Design review of a minibinder against a DsrE family protein

The target is a DsrE family protein from Chromobacteriaceae, possibly one domain of a longer chain. The site is a mostly helical patch with adjoining loop residues, and the binder is a 63-residue minibinder with three helices.

Target sequence: MQTVLITLNASPYGDERALSALRLTLTLAQQAERCRVRLFLLSDAVVTALKNQKTAQAPTLGEMLTEAMELGAEARVCRTCADARGIHEDLLLAGVKIGTMPELAEWTLSADKTLSF

Starting binder sequence: GLLTPEEQERILRIVERLFQDQPAEQGERAAMALLRRHKSKGRLSPEFERRLRRAIERLFRAQ

Co-folded model of the target and the binder:
């Protein structure tokens, strides 16, 4: 059992790095007996976790995140980043929580692997 | 709270994807872990739990 921390900084719009991060998060979540996956969203990436985004692509990034959380992934949105964008917790996908920099530090120190997108 | 009908359908679709996308033993273990997670959080009605167990059994034990 390994803990994998994924930090996502890239915007979900105009940049495919958010797609790559969510694809990896979901794929790791499907292997829950081998690893625990944690996703921390920073900067413009916090928009990924807003509910009710409708795009032509299926599955959407929100659908991928929701599925990953159903499979055991833990997801956080940076408090400061969300506040700066007017994003309140009730606007986030169910299961996504507001996280803080001390929590990110703890997740970083306790992870076996850390990847940044 | 208990899973809504929409959430129940999502859970069933996830189980189908685990069957399609994973080696059979790994997929079944992941599907059972998913069931246990929601059960431990009190999100499964007895009726849906039975439905979910039957779906997992049908997909993974019919092999």
């Amino acid at each position: 059992m390994q803990t994998v921390l994924i930090t996502l900084n890239a915007s979900p719009y105009g940049d495919e790095r958010a797609l790559s991060a969510l694809r990896l998060t979901l794929t790791l979540a499907q292997q829950a007996e081998r690893c625990r996956v944690r996703l921390f969203l920073l900067s413009d990436a916090v928009v990924t976790a807003l509910k009710n985004q409708k795009t032509a692509q299926a599955p959407t990034l929100g659908e991928m995140l929701t599925e990953a959380m159903e499979l055991g992934a833990e997801a956080r949105v940076c408090r400061t980043c969300a506040d700066a964008r007017g994003i309140h917790e009730d606007l986030l996908l169910a299961g996504v929580k507001i996280g803080t920099m001390p929590e990110l530090a703890e997740w970083t120190l306790s992870a076996d692997k850390t990847l940044s997108f | 709270g208990l899973l809504t009908p929409e959430e129940q359908e999502r859970i069933l679709r996830i189980v189908e994807r685990l069957f399609q996308d994973q080696p059979a033993e790994q997929g079944e273990r992941a599907a059972m872990a998913l069931l246990r997670r929601h059960k431990s959080k009190g999100r499964l009605s007895p009726e849906f739990e039975r439905r979910l167990r039957r779906a997992i059994e049908r997909l993974f034990r019919a092999q």

On the target, one stretch of the site comprises Gln30, Gln31, Ala32, Glu33 and Arg34, and the other Thr66, Glu67, Met69, Glu70, Leu71 and Gly72. All structures and binding effects here are computed, not measured, and may be mistaken. Each round is compared with the parent, meaning the best design so far. The first parent is the starting binder, which has no reliable placement on the target.

In round 1, p.Gly27Ala + p.Ala33Arg is predicted to strengthen the association with the target relative to the parent. Both positions lie in binder helix 2. The binder now takes a defined pose, in which Arg33 rests against target Ala32 while Ala27 makes no lasting contact. Arginine offers reach, and alanine may steady the helix better than glycine, but neither substitution is tested alone. Both are carried forward.

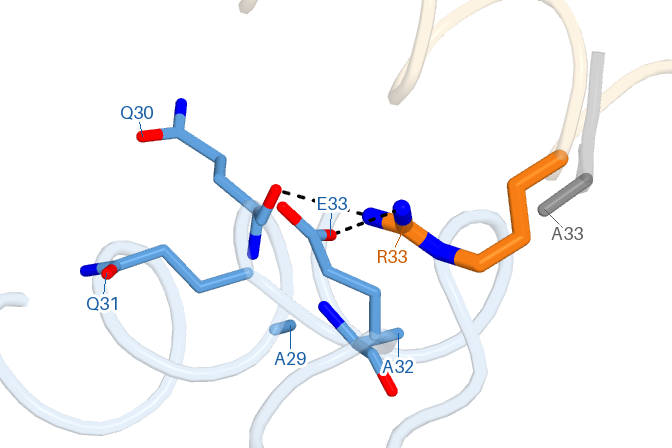
The p.Ala33Arg substitution beside target Ala29 through Glu33, with the old side chain gray, the new one orange and target residues blue. These views use one predicted model apiece and draw its polar contacts as dashes; the text follows the consensus of the predictions, so the two can differ.

Round 2 tests p.Arg29Phe, and predicted binding is worse than the parent's. Arg29, in binder helix 2, only grazes target Glu33, yet the phenylalanine variant cannot be placed reliably. A positive charge near that glutamate may help even without close contact, and an aromatic ring cannot supply one. The parent stays.

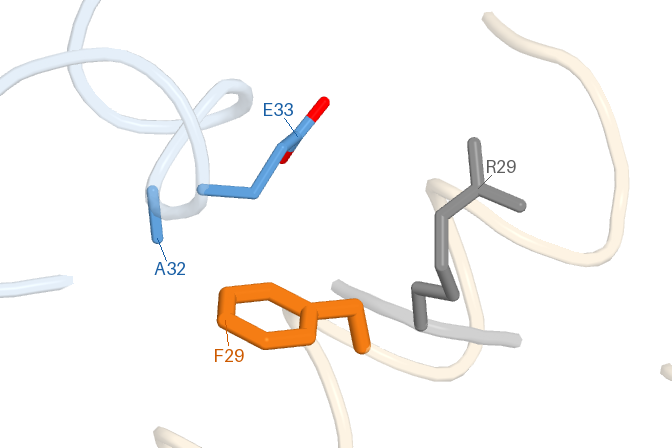
The p.Arg29Phe substitution with target Ala32 and Glu33.

The round 3 variant, p.Arg17Glu + p.Arg37Glu, is computed to be strongly affinity-lowering. In the parent, Arg17 of helix 1 forms a salt bridge with target Glu67, while Arg37 of helix 2 hydrogen-bonds to the backbone of target Met69 and Glu70 and lies against Gly72. The variant has no settled pose and is dropped. Repulsion from this acidic stretch is a likely cause, though the share of each charge reversal is unknown.

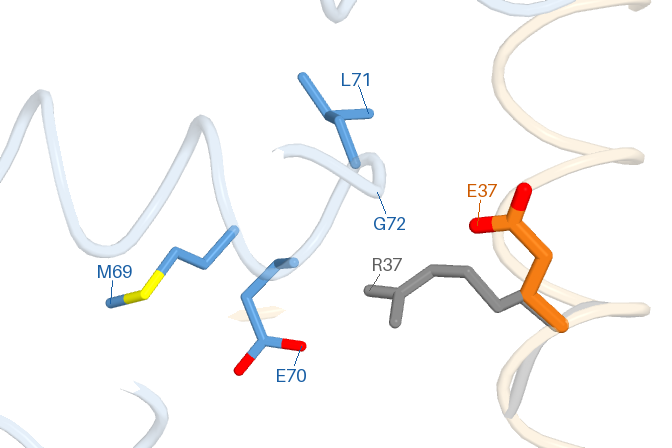
The p.Arg37Glu substitution, laid onto the parent's pose, with target Met69, Glu70, Leu71 and Gly72.

In round 4, p.Arg10Lys + p.Ile14Val + p.Arg17Gln, placed in the parent, seems highly unfavorable to modelled binding. Along the parent's helix 1, Arg10 leans on target Thr66, Ile14 nestles among target Glu67, Glu70 and Leu71, and Arg17 pairs with Glu67. Lysine keeps the charge but loses the broad guanidinium group, valine is a carbon smaller, and glutamine cannot form a salt bridge. Any of these could explain why the pose becomes uncertain, and none is kept.

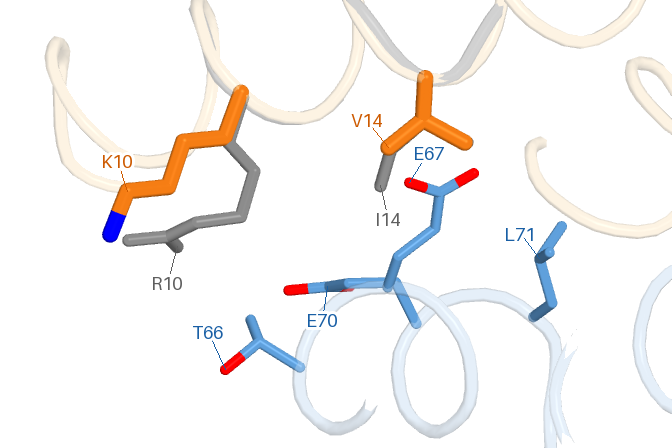
The p.Ile14Val and p.Arg10Lys substitutions, laid onto the parent's pose, with target Thr66, Glu67, Glu70 and Leu71.

Round 5 introduces p.Leu18Gly, which greatly weakens the predicted association relative to the parent. Leu18 of binder helix 1 fits against target Gln30 and Leu71, and with glycine no dependable pose emerges. Glycine removes the nonpolar side chain and tends to loosen helices, so both packing and fold may suffer. Leu18 remains.

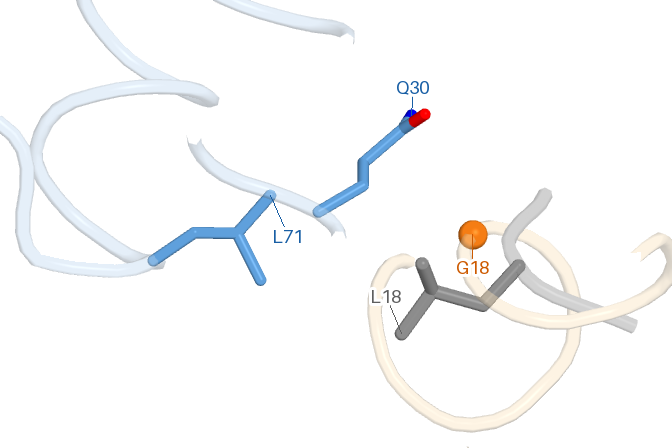
The p.Leu18Gly substitution with target Gln30 and Leu71.

After p.His38Gln in round 6, binding is expected to be better than the parent's. Histidine and glutamine at this position in binder helix 2 both hydrogen-bond to target Glu70. The visible gain is elsewhere, as binder loop residue Arg43 forms a salt bridge with the same glutamate. The more flexible glutamine may make room for that approach. This variant becomes the parent.

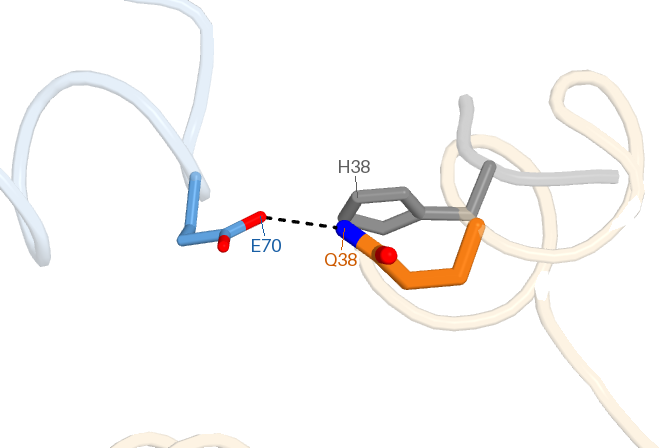
The p.His38Gln substitution with target Glu70.

Round 7 gives p.Ile14Met + p.Arg37Asn, a variant predicted to be sharply affinity-lowering. The parent sets Ile14 against target Glu67, Glu70 and Leu71, and Arg37 against target Gly72, whereas the variant finds no convincing placement. Methionine may fit less snugly than branched isoleucine, and asparagine may be too short to reach Gly72. The effects cannot be separated, and the pair is discarded.

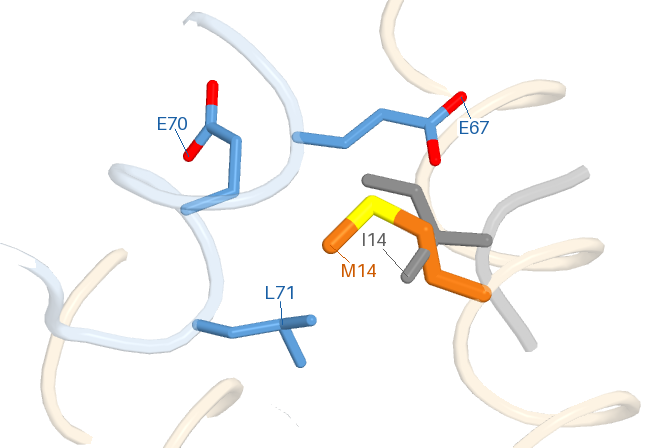
The p.Ile14Met substitution with target Glu67, Glu70 and Leu71.

In round 8, p.Phe60Tyr appears inconsequential for predicted binding. Position 60 is in binder helix 3, and neither ring keeps contact with the target, so the added hydroxyl presumably has no partner there. The parent retains phenylalanine.

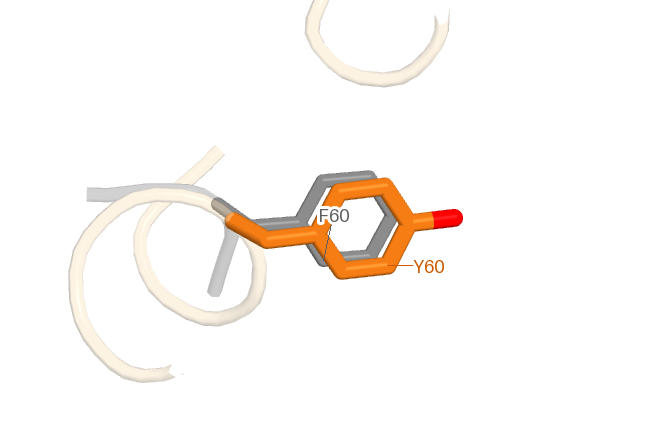
The p.Phe60Tyr substitution, with no target residue near enough to draw.

In round 9, p.Gln38Asn leaves the computed association about where the parent has it. Binder Gln38 hydrogen-bonds to target Glu70, whereas asparagine, one methylene shorter, only brushes it. That hydrogen bond therefore seems dispensable, which fits the idea that the earlier gain at this position is indirect. Gln38 stays.

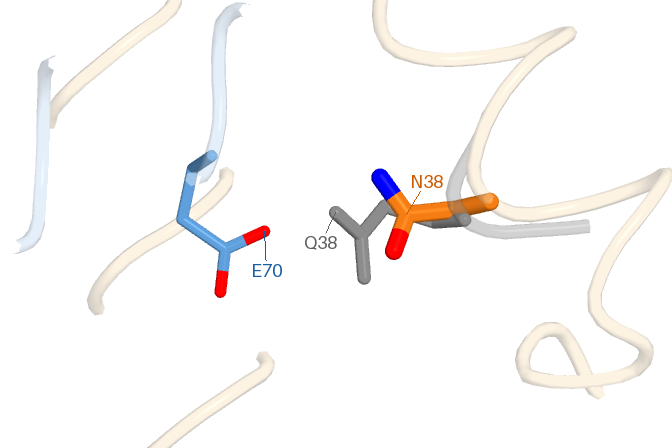
The p.Gln38Asn substitution with target Glu70.

With p.Asp21Ser in round 10, modelled binding is better than the parent's. At the end of binder helix 1, aspartate and serine alike make only glancing contact with target Gln30, but neighboring binder Gln22 gains a hydrogen bond to the Gln30 backbone. The benefit may come from how the adjoining loop settles. Ser21 passes into the new parent.

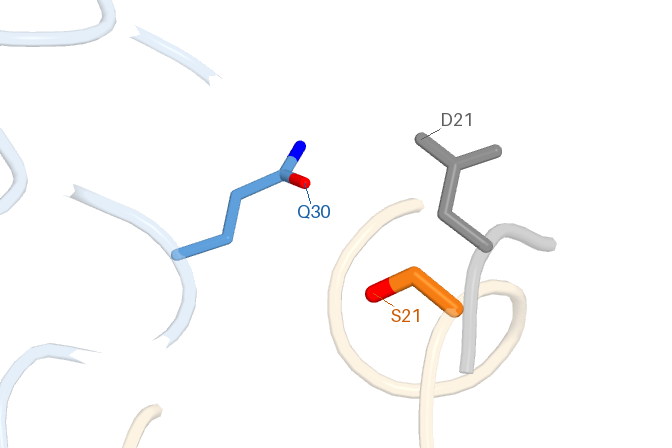
The p.Asp21Ser substitution with target Gln30.

The variant in round 11, p.Leu18Val, is predicted to be strongly affinity-lowering. Valine in binder helix 1 still meets target Leu71 but loses leucine's packing against Gln30. Binder Ser21 gains a hydrogen bond to target Gln30 and binder Leu34 settles against target Leu71, without making up the loss. Together with the glycine result, this suggests that position 18 needs enough length to span both stretches of the site. The parent is unchanged.

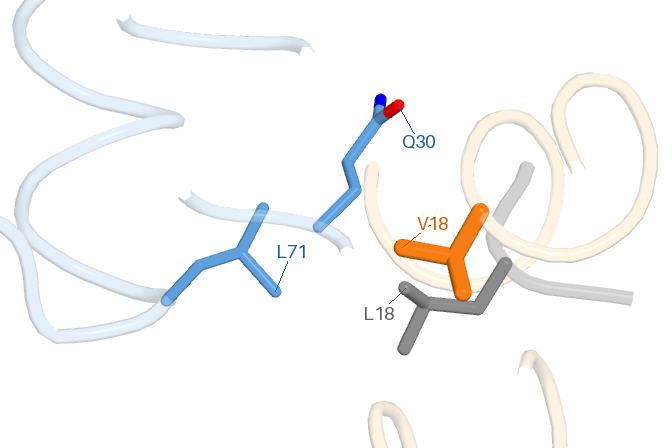
The p.Leu18Val substitution with target Gln30 and Leu71.

Placed in the parent in round 12, p.Gln22Leu seems highly favorable to predicted binding. This binder loop residue gives up its hydrogen bond to the backbone of target Gln30 for light contact with Gln30 and Gln31, while binder Arg37 gains a hydrogen bond to the backbone of target Glu70. Leucine is easier to remove from water than glutamine and may let the binder seat better, but these modest changes do not fully explain so large a gain. Leu22 is carried forward.

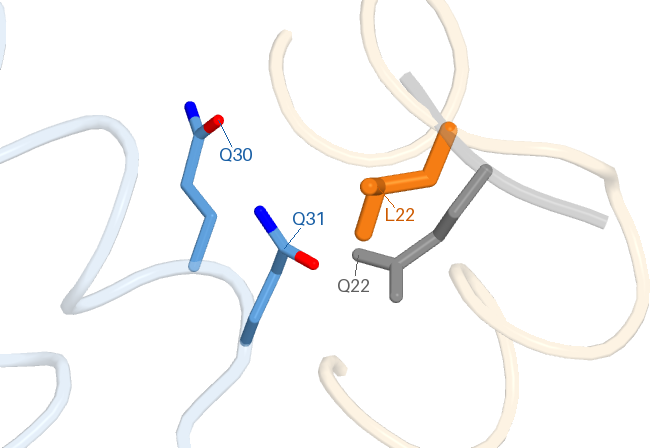
The p.Gln22Leu substitution with target Gln30 and Gln31.

Round 13 makes the reversion p.Ser21Asp, which does not appreciably alter the modelled association. Binder Ser21 merely skims target Gln30, while aspartate lies against it and hydrogen-bonds to it, for no net advantage. Serine's earlier benefit may have depended on binder Gln22, which is now gone. The parent keeps Ser21.

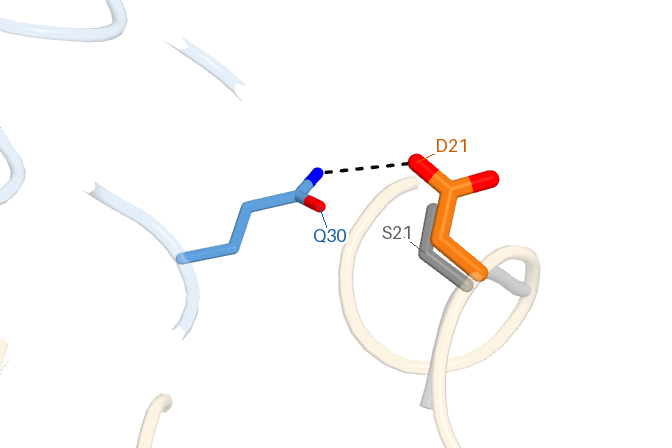
The p.Ser21Asp substitution with target Gln30.

After p.Leu34Arg in round 14, predicted binding is far worse than the parent's. Leu34 of binder helix 2 sits against target Glu70, and the arginine variant has no trustworthy pose. Although the nearby target surface is acidic, this position probably calls for compact nonpolar packing and cannot house a long charged side chain. The substitution is dropped.

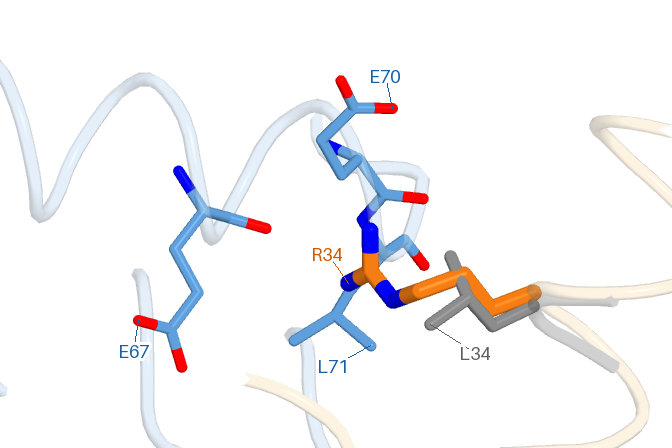
The p.Leu34Arg substitution, laid onto the parent's pose, with target Glu67, Glu70 and Leu71.

The round 15 variant, p.Leu3Ala + p.Ile11Leu + p.Leu59Asn, is computed to be affinity-enhancing. Binder position 3, in the opening loop, and position 59, in helix 3, have no persistent target contact before or after. In helix 1, Ile11 presses on target Glu70, whereas Leu11 hardly reaches it. The contacts do not explain the improvement, and no single substitution can take the credit. All three enter the parent.

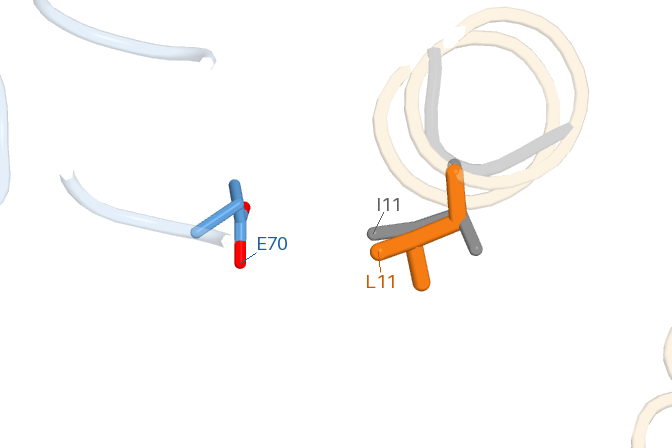
The p.Ile11Leu substitution with target Glu70.

In round 16, p.Arg43Trp appears unfavorable to predicted binding when placed in the parent. Binder loop residue Arg43 forms a salt bridge with target Glu70, which tryptophan only grazes. The likely cost is the lost charge pair, for which aromatic bulk offers little in return. Arg43 is retained.

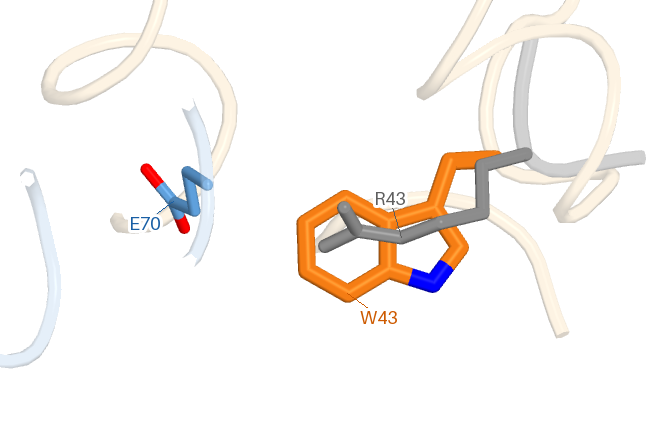
The p.Arg43Trp substitution with target Glu70.

The best design overall comes from round 15 and carries p.Leu3Ala + p.Ile11Leu + p.Asp21Ser + p.Gln22Leu + p.Gly27Ala + p.Ala33Arg + p.His38Gln + p.Leu59Asn. It is predicted to bind far better than the starting binder, and its interface is modelled with confidence.

Final binder sequence: GLATPEEQERLLRIVERLFQSLPAEQAERAAMRLLRRQKSKGRLSPEFERRLRRAIERNFRAQ

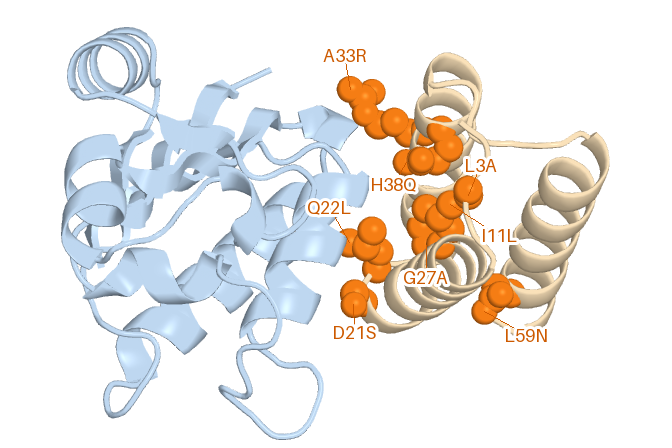
The whole final complex, with the target pale blue, the binder pale orange and side chains that differ from the start as orange spheres.

The predictions favor a nonpolar center on binder helices 1 and 2. Ile14 covers target Glu67, Glu70 and Leu71, Leu18 spans target Gln30 and Leu71, and Leu34 rests on target Glu70. In the connecting loop, Leu22 extends this surface to target Gln30 and Gln31. Single substitutions support leucine at positions 18, 22 and 34, while the case for Ile14 rests on combined changes.

Around that center, the predictions favor arginines facing the target's glutamates. In the final model, binder Arg17 pairs with target Glu67, Arg29 with target Glu33, and Arg10 and Arg43 with target Glu70. Binder Arg37 reaches the backbone of target Glu70 and lies against Gly72, and binder Arg33 lies on target Ala32. Of these arginines, only Arg29 and Arg43 are tested individually. An amide side chain suits binder position 38, position 21 accepts serine or aspartate once Leu22 is present, and position 60 accepts phenylalanine or tyrosine. The predictions argue against shortening Leu18, putting arginine at position 34, or trading the interface arginines for acidic or aromatic residues.